# Shaping a minibinder against a Burkholderiaceae lipoprotein

An asparagine in a target strand offers its backbone to the binder for hydrogen bonding. It belongs to an ABC-type transport auxiliary lipoprotein component domain-containing protein from Burkholderiaceae, paired here with an 81-residue minibinder. All structures and binding outcomes below are computed, and none has been measured.

Target sequence: MRTFLSRALLLTVAALGACGTSPTASFYTLGAVAAREDDYPVRPVGVVVTSVTVPDLVDRPQFVVRVSDNQVKLDEFARWADPLKSQIPRVIAADLVVLLPGARVSMYPQEVDAGAPYRVRVELQRFEGAPGDAATVEALWVVIPPKGSPSINGHTLAREPSPGPGYEALTAAYSKALGDVSRDIAAAIQASLSK

Starting binder: SGDVEVEEFDSPDDDEGVAEFDTFEEAMADAEELMEEAAGNEKDKKIRKYLVPAWVETDDGRLRQYFINTRTAKVYRIRRR

Predicted structure:
Amino acid sequence: MRTFLSRALLLTVAALGACGTSPTASFYTLGAVAAREDDYPVRPVGVVVTSVTVPDLVDRPQFVVRVSDNQVKLDEFARWADPLKSQIPRVIAADLVVLLPGARVSMYPQEVDAGAPYRVRVELQRFEGAPGDAATVEALWVVIPPKGSPSINGHTLAREPSPGPGYEALTAAYSKALGDVSRDIAAAIQASLSK
Amino acid sequence: SGDVEVEEFDSPDDDEGVAEFDTFEEAMADAEELMEEAAGNEKDKKIRKYLVPAWVETDDGRLRQYFINTRTAKVYRIRRR
Repeated sequence: MRTFLSRALLLTVAALGACGTSPTASFYTLGAVAAREDDYPVRPVGVVVTSVTVPDLVDRPQFVVRVSDNQVKLDEFARWADPLKSQIPRVIAADLVVLLPGARVSMYPQEVDAGAPYRVRVELQRFEGAPGDAATVEALWVVIPPKGSPSINGHTLAREPSPGPGYEALTAAYSKALGDVSRDIAAAIQASLSK
Repeated sequence: SGDVEVEEFDSPDDDEGVAEFDTFEEAMADAEELMEEAAGNEKDKKIRKYLVPAWVETDDGRLRQYFINTRTAKVYRIRRR
């Protein structure tokens, strides 16, 4: 009788030790946070956000935190809920809806009226940050007017503070920096419309 | 002293004094320098914070430099005196 109880207890202890738990991951989403601060009227226009490229370094589920010029760290417990290459075009399109009142803005051409829309391409050069520091978003973007007008190339370098140690604040800082990119794109569209 | 003049670019046919560049790297470096100089001028300091550089490619592949006011959507040039 004592031999069976001793073996059962040892198996129970081993099972408890083998069933140690790991922390669960937290999943984050970017949001459209742009606010209109301009003082010019906006005419109805179609806008298609046709492509956004994301740096390979950050094109992954894990948050990538810059440690130094030569080092990044992947966080296994802080993750993007959707791929950045899916989220960022949606955020820019949503920002442009706010920044260009009366415009039809989509990632999909079929959701924009049959008129000749403006087309927007964005190449992100940097998308990096750290909690307690800042989010930095660097973008090369192209505004392609309807037929007969030349394309407008632009460059935005946006840095937004990320107060405190949390990834929620960093995600909000990324969203604000993307809002700065969207603002510059909207201004280029508006400048083209005023010609 | 890096004196610059910030002027509204009001005519589509007037490209006198508009800088052109062969490479985007040169264009970006020049725009940064001009905007730093404009930030140093008391009269241009406020408008400079609303300006974003933008470039239009010419027929021969050069980059023609402009600055867009993000509040008014008006187009500017920044010239060295």

That asparagine is N153, and its partner is binder W55. Nearby, binder I68 rests on A187, A188 and A191 of a target helix, while binder R71 reaches an acidic target loop. Each trial alters the working design, the best variant so far.

## Trial 1: V56L/A73L

Leucines replace binder V56, which lies against target P150, and A73, which fits against target Y40, Q190 and A191. The predicted call is far worse. No reliable bound arrangement emerges. Leucine may overcrowd the alanine's space, though either swap could be responsible, and both are dropped.

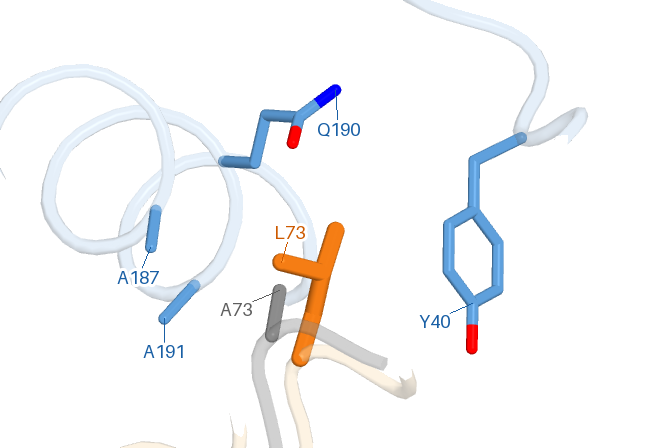
A73L beside target Y40, A187, Q190 and A191, with the old side chain gray, the new one orange and target residues blue. Throughout, dashed lines are the polar contacts of just the one model drawn; the text follows the consensus of the predictions, so the two can differ.

## Trial 2: P12L

Binder P12 sits in a loop and makes no lasting target contact. Leucine here is predicted to strengthen binding. L12 nestles against target I152 and A191, and binder E57 gains a backbone hydrogen bond with target S151. The leucine probably covers a nonpolar patch between the target's strand and helix. P12L enters the working design.

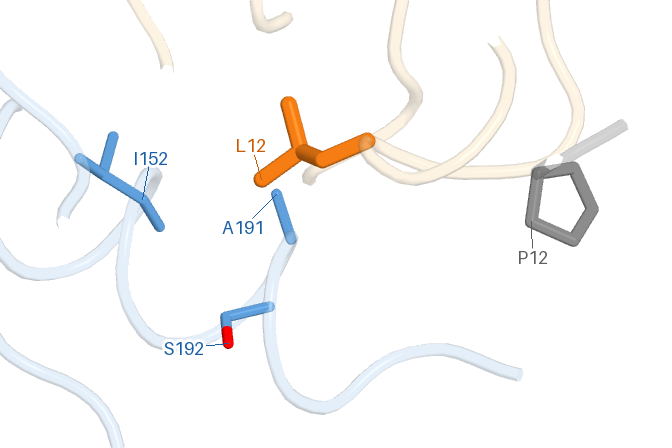
P12L near target I152, A191 and S192, with the old binder overlaid on the new pose.

## Trial 3: F24M

F24, in the binder's first helix, leans on target L140 and H155. With methionine there, the binder is expected to bind more avidly than the working design. M24 only grazes target L140, N153, G154 and H155, so contacts alone do not explain the gain; a flexible chain may fit more easily than a rigid ring. The swap is kept.

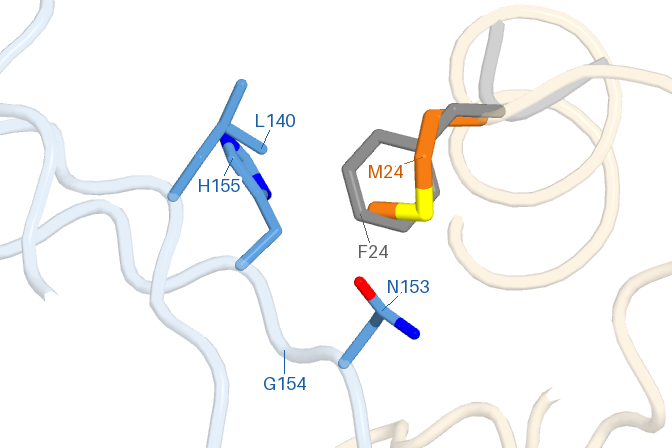
F24M beside target L140, N153, G154 and H155.

## Trial 4: L63I

L63, in the binder's third strand, brushes target N153. For its isomer isoleucine, the computed call is worse. That contact disappears, as does the backbone bond between binder E57 and target S151. Branching closer to the backbone may disturb the neighboring strand pairing. Leucine stays.

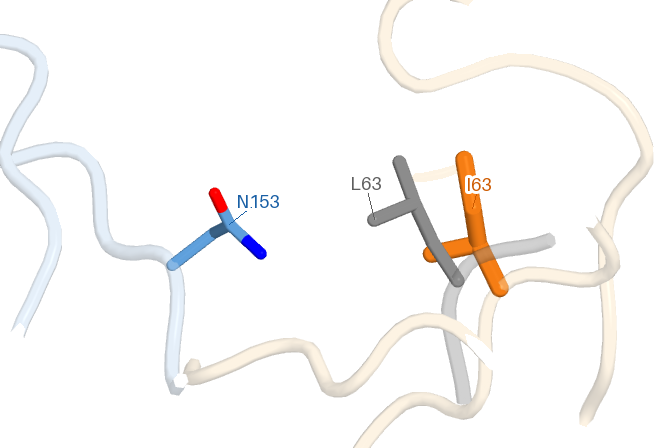
L63I near target N153.

## Trial 5: E57K

E57, in the binder's second strand, rests against target S151 and pairs with its backbone. Reversing the charge with lysine is predicted to weaken binding greatly. K57 holds no steady contact, the binder shifts, and its T70 loses a hydrogen bond to target Y40. Since lysine has the same backbone groups, its side chain presumably upsets the pairing indirectly. Glutamate stays.

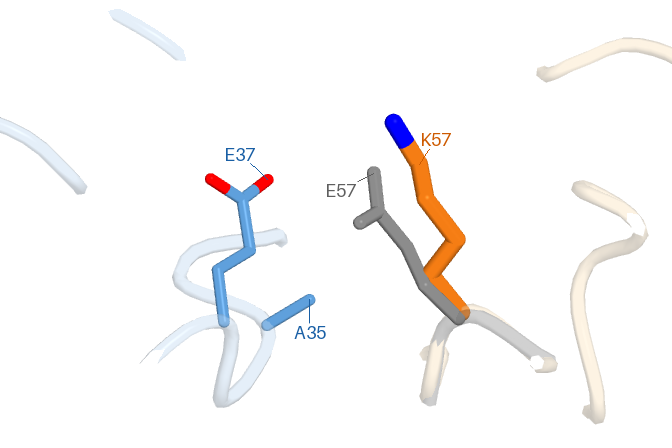
E57K with target A35 and E37, the old binder overlaid on the new pose.

## Trial 6: E33K

This charge reversal falls on binder E33, a first-helix residue with no stable target contact. The variant is expected to bind about as avidly as the working design. K33 also finds no partner, which suggests that charge matters little at this position. The swap is not kept.

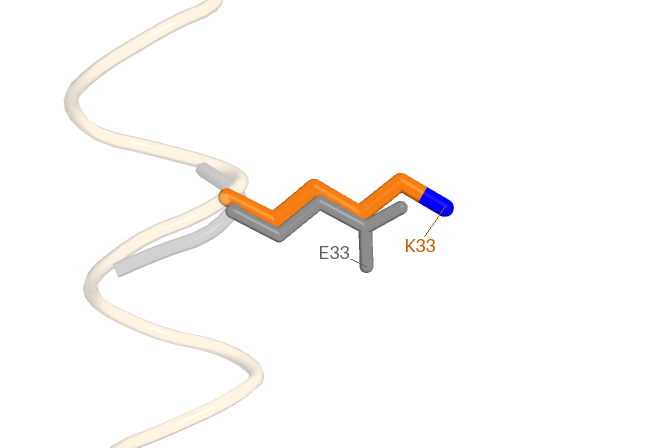
E33K, with no target residue close enough to draw.

## Trial 7: T70L

Binder loop residue T70 touches target R183 and A187 and makes a backbone hydrogen bond to target Y40. For leucine, the predicted call is far worse. The variant cannot be placed on the target with confidence. A compact threonine probably fits this junction of loop and helix where a longer side chain cannot. T70 remains.

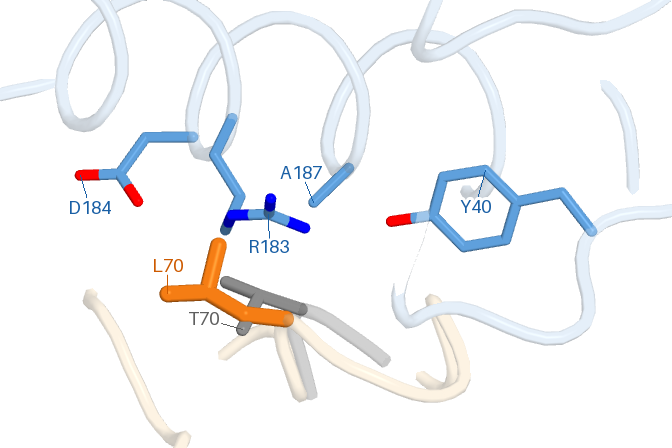
T70L overlaid on the earlier pose, among target Y40, R183, D184 and A187.

## Trial 8: R71K

Binder R71, in the same loop, hydrogen-bonds to the backbone of target E37. The conservative swap to lysine leaves predicted binding about as it is. K71 retains that bond and adds a backbone pairing with target D39, so one long, positive side chain apparently stands in for the other. The working design keeps arginine.

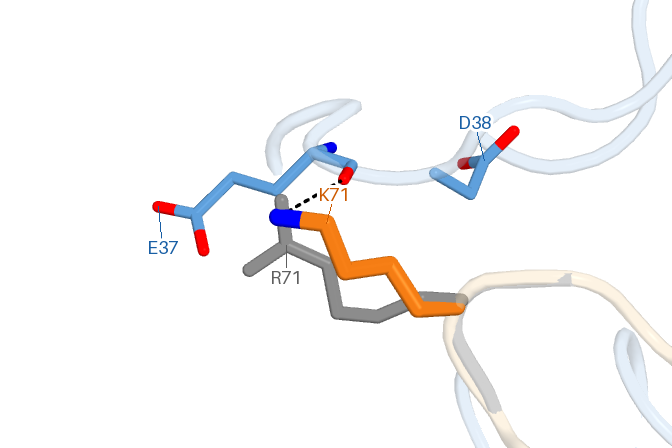
R71K beside target E37 and D38.

## Trial 9: W55A/E57Q

Both swaps fall on the binder's pairing strand, where W55 covers target N153 and G154 and E57 meets target S151. This variant is expected to bind far less avidly than the working design. Both positions keep their backbone bonds but lose their packing, and the binder shifts, breaking its T70 bond to target Y40. Backbone pairing alone seems insufficient, although losing the ring cannot be separated from losing the charge. Neither swap is kept.

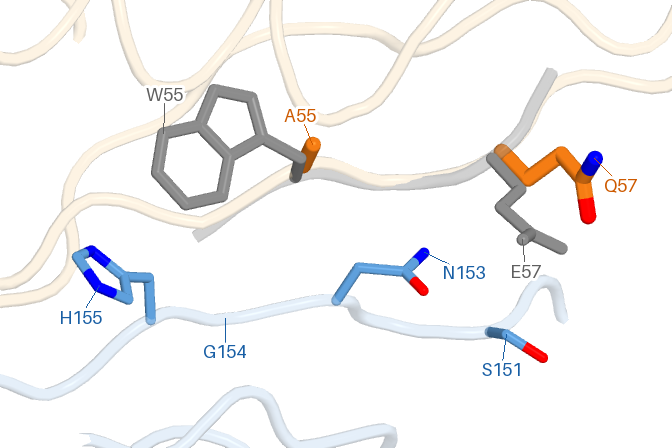
W55A/E57Q along target S151, N153, G154 and H155.

## Trial 10: M28I/D44Y

Binder M28, in the first helix, contacts target H155, while D44, in the second, has no steady target partner. The computed call for the pair is better. I28 still meets H155, and Y44 stays off the interface. These contacts do not explain the gain or show which swap supplies it. Both join the working design.

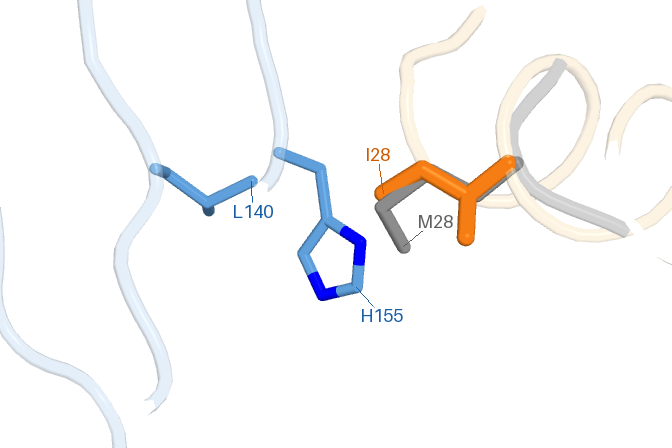
M28I beside target L140 and H155.

## Trial 11: D13Y/R71K

Binder loop residue D13 skims target K195, and R71 now forms a salt bridge and a backbone bond with target D39. Together, these loop swaps leave modelled binding essentially unchanged. Y13 settles against target P150, while K71 gives up D39 to touch target E37. New packing may offset the lost polar bonds. Neither swap carries forward.

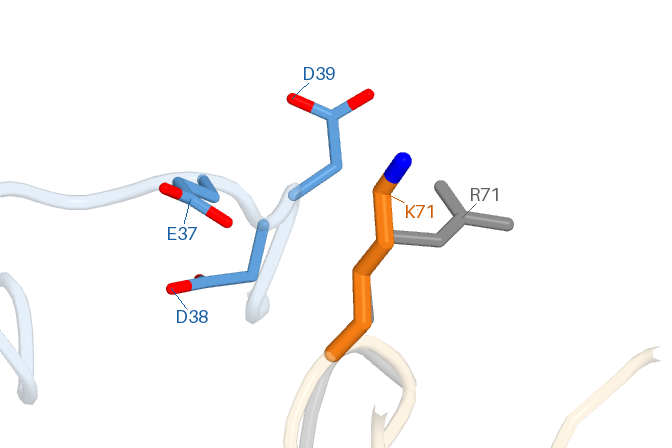
R71K near target E37, D38 and D39.

## Trial 12: S11R/L63V

Binder loop residue S11 lies against target K195, and L63 lightly touches target N153. The double variant is predicted to bind far less avidly than the working design. R11 hardly reaches K195, and V63 loses N153. Binder W55 gains contact with target H155, but E57 loses its backbone bond with target S151. Arginine may repel the lysine, and valine branches near the backbone as isoleucine does in trial 4, so either could contribute. Both are dropped.

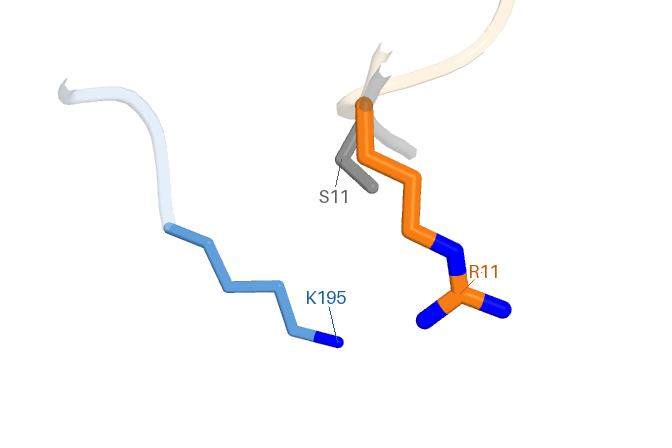
S11R beside target K195.

## Trial 13: A54I/V75M

Two binder strand residues grow larger: A54, which grazes target I152 and N153, and V75, which grazes target A191. The predicted call is far worse. No dependable complex results. Light contact need not mean spare room, and one or both side chains may crowd the interface or the binder's own fold. The working design stands.

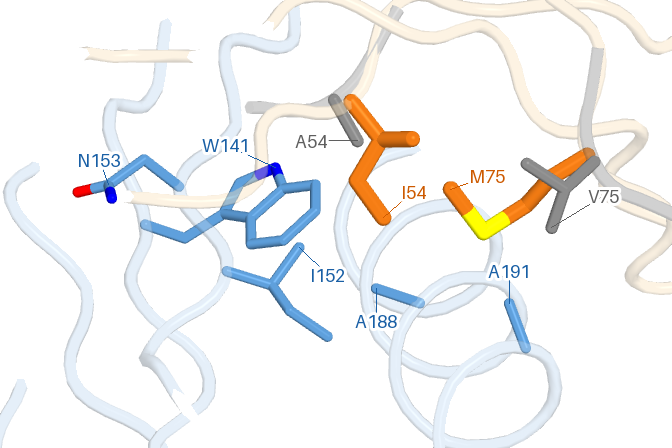
A54I/V75M overlaid on the earlier pose, among target W141, I152, N153, A188 and A191.

## Trial 14: R71Y

Binder R71 holds target D39 through both charge and backbone. An aromatic swap to tyrosine is predicted to leave binding much as it is. Y71 instead lies against target E37 and D38, and binder D13 gains a salt bridge with target K195. Along with the lysine variants, this suggests that the D39 bridge is dispensable. Arginine remains.

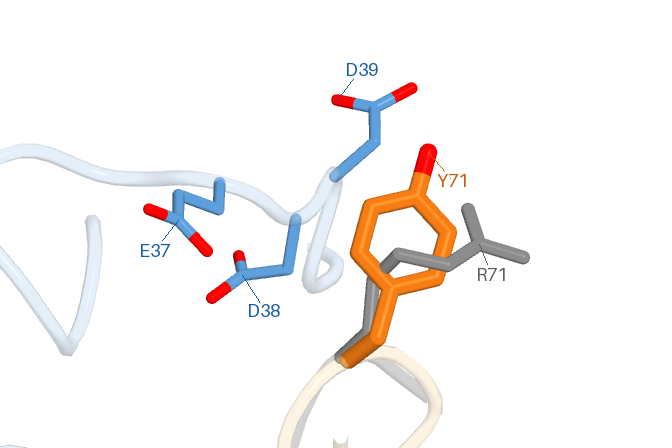
R71Y beside target E37, D38 and D39.

## Trial 15: I28P/A73K

Binder I28 touches target H155, and A73, in the fourth strand, touches target Y40 and Q190. With both swaps, the binder is expected to bind far less avidly than the working design. K73 adds a salt bridge to target D38 and a hydrogen bond to Q190, but P28 loses H155. The binder shifts, bringing its W55 onto H155 while T70 loses target Y40 and R183 and R71 loses its backbone bond with target D39. Proline may distort the helix, or lysine may wedge the partners out of alignment. Neither is kept.

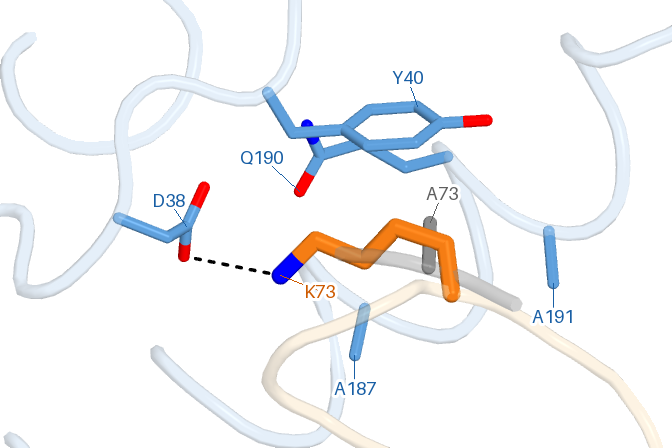
A73K among target D38, Y40, A187, Q190 and A191.

## What this target wants from a binder

The best design carries P12L/F24M/M28I/D44Y. Its predicted binding ranks far above that of the start, and its interface is modelled with confidence.

Final binder: SGDVEVEEFDSLDDDEGVAEFDTMEEAIADAEELMEEAAGNEKYKKIRKYLVPAWVETDDGRLRQYFINTRTAKVYRIRRR

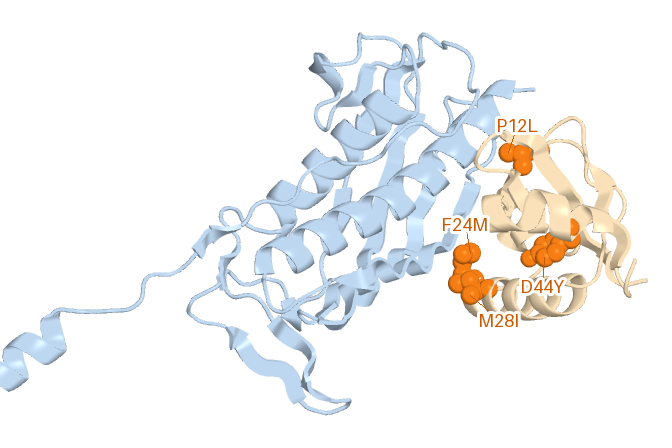
The whole final complex, with the target pale blue, the binder pale orange and side chains that differ from the start as orange spheres.

The predictions favor a binder strand that pairs with target S151 and N153 through E57 and W55, with the tryptophan also covering target N153 and G154. Nonpolar side chains surround this pairing: binder L12 on target I152 and A191, M24 on N153, I28 on H155, and V56 on P150. Leucine is preferred to proline at position 12, and methionine to phenylalanine at 24. Binder I68 covers the alanines of the target helix, while compact T70 and A73 sit where that helix meets target Y40. Binder position 71 accepts arginine, lysine or tyrosine.

The predictions disfavor lysine at binder position 57, isoleucine at 63 and leucine at 70. Paired swaps argue, less certainly, against stripping the ring from 55, placing proline in the first helix, or adding bulk at 54, 73 and 75. Overall, they favor side chains that cover nonpolar surface while leaving the backbone pairing and the binder's placement undisturbed.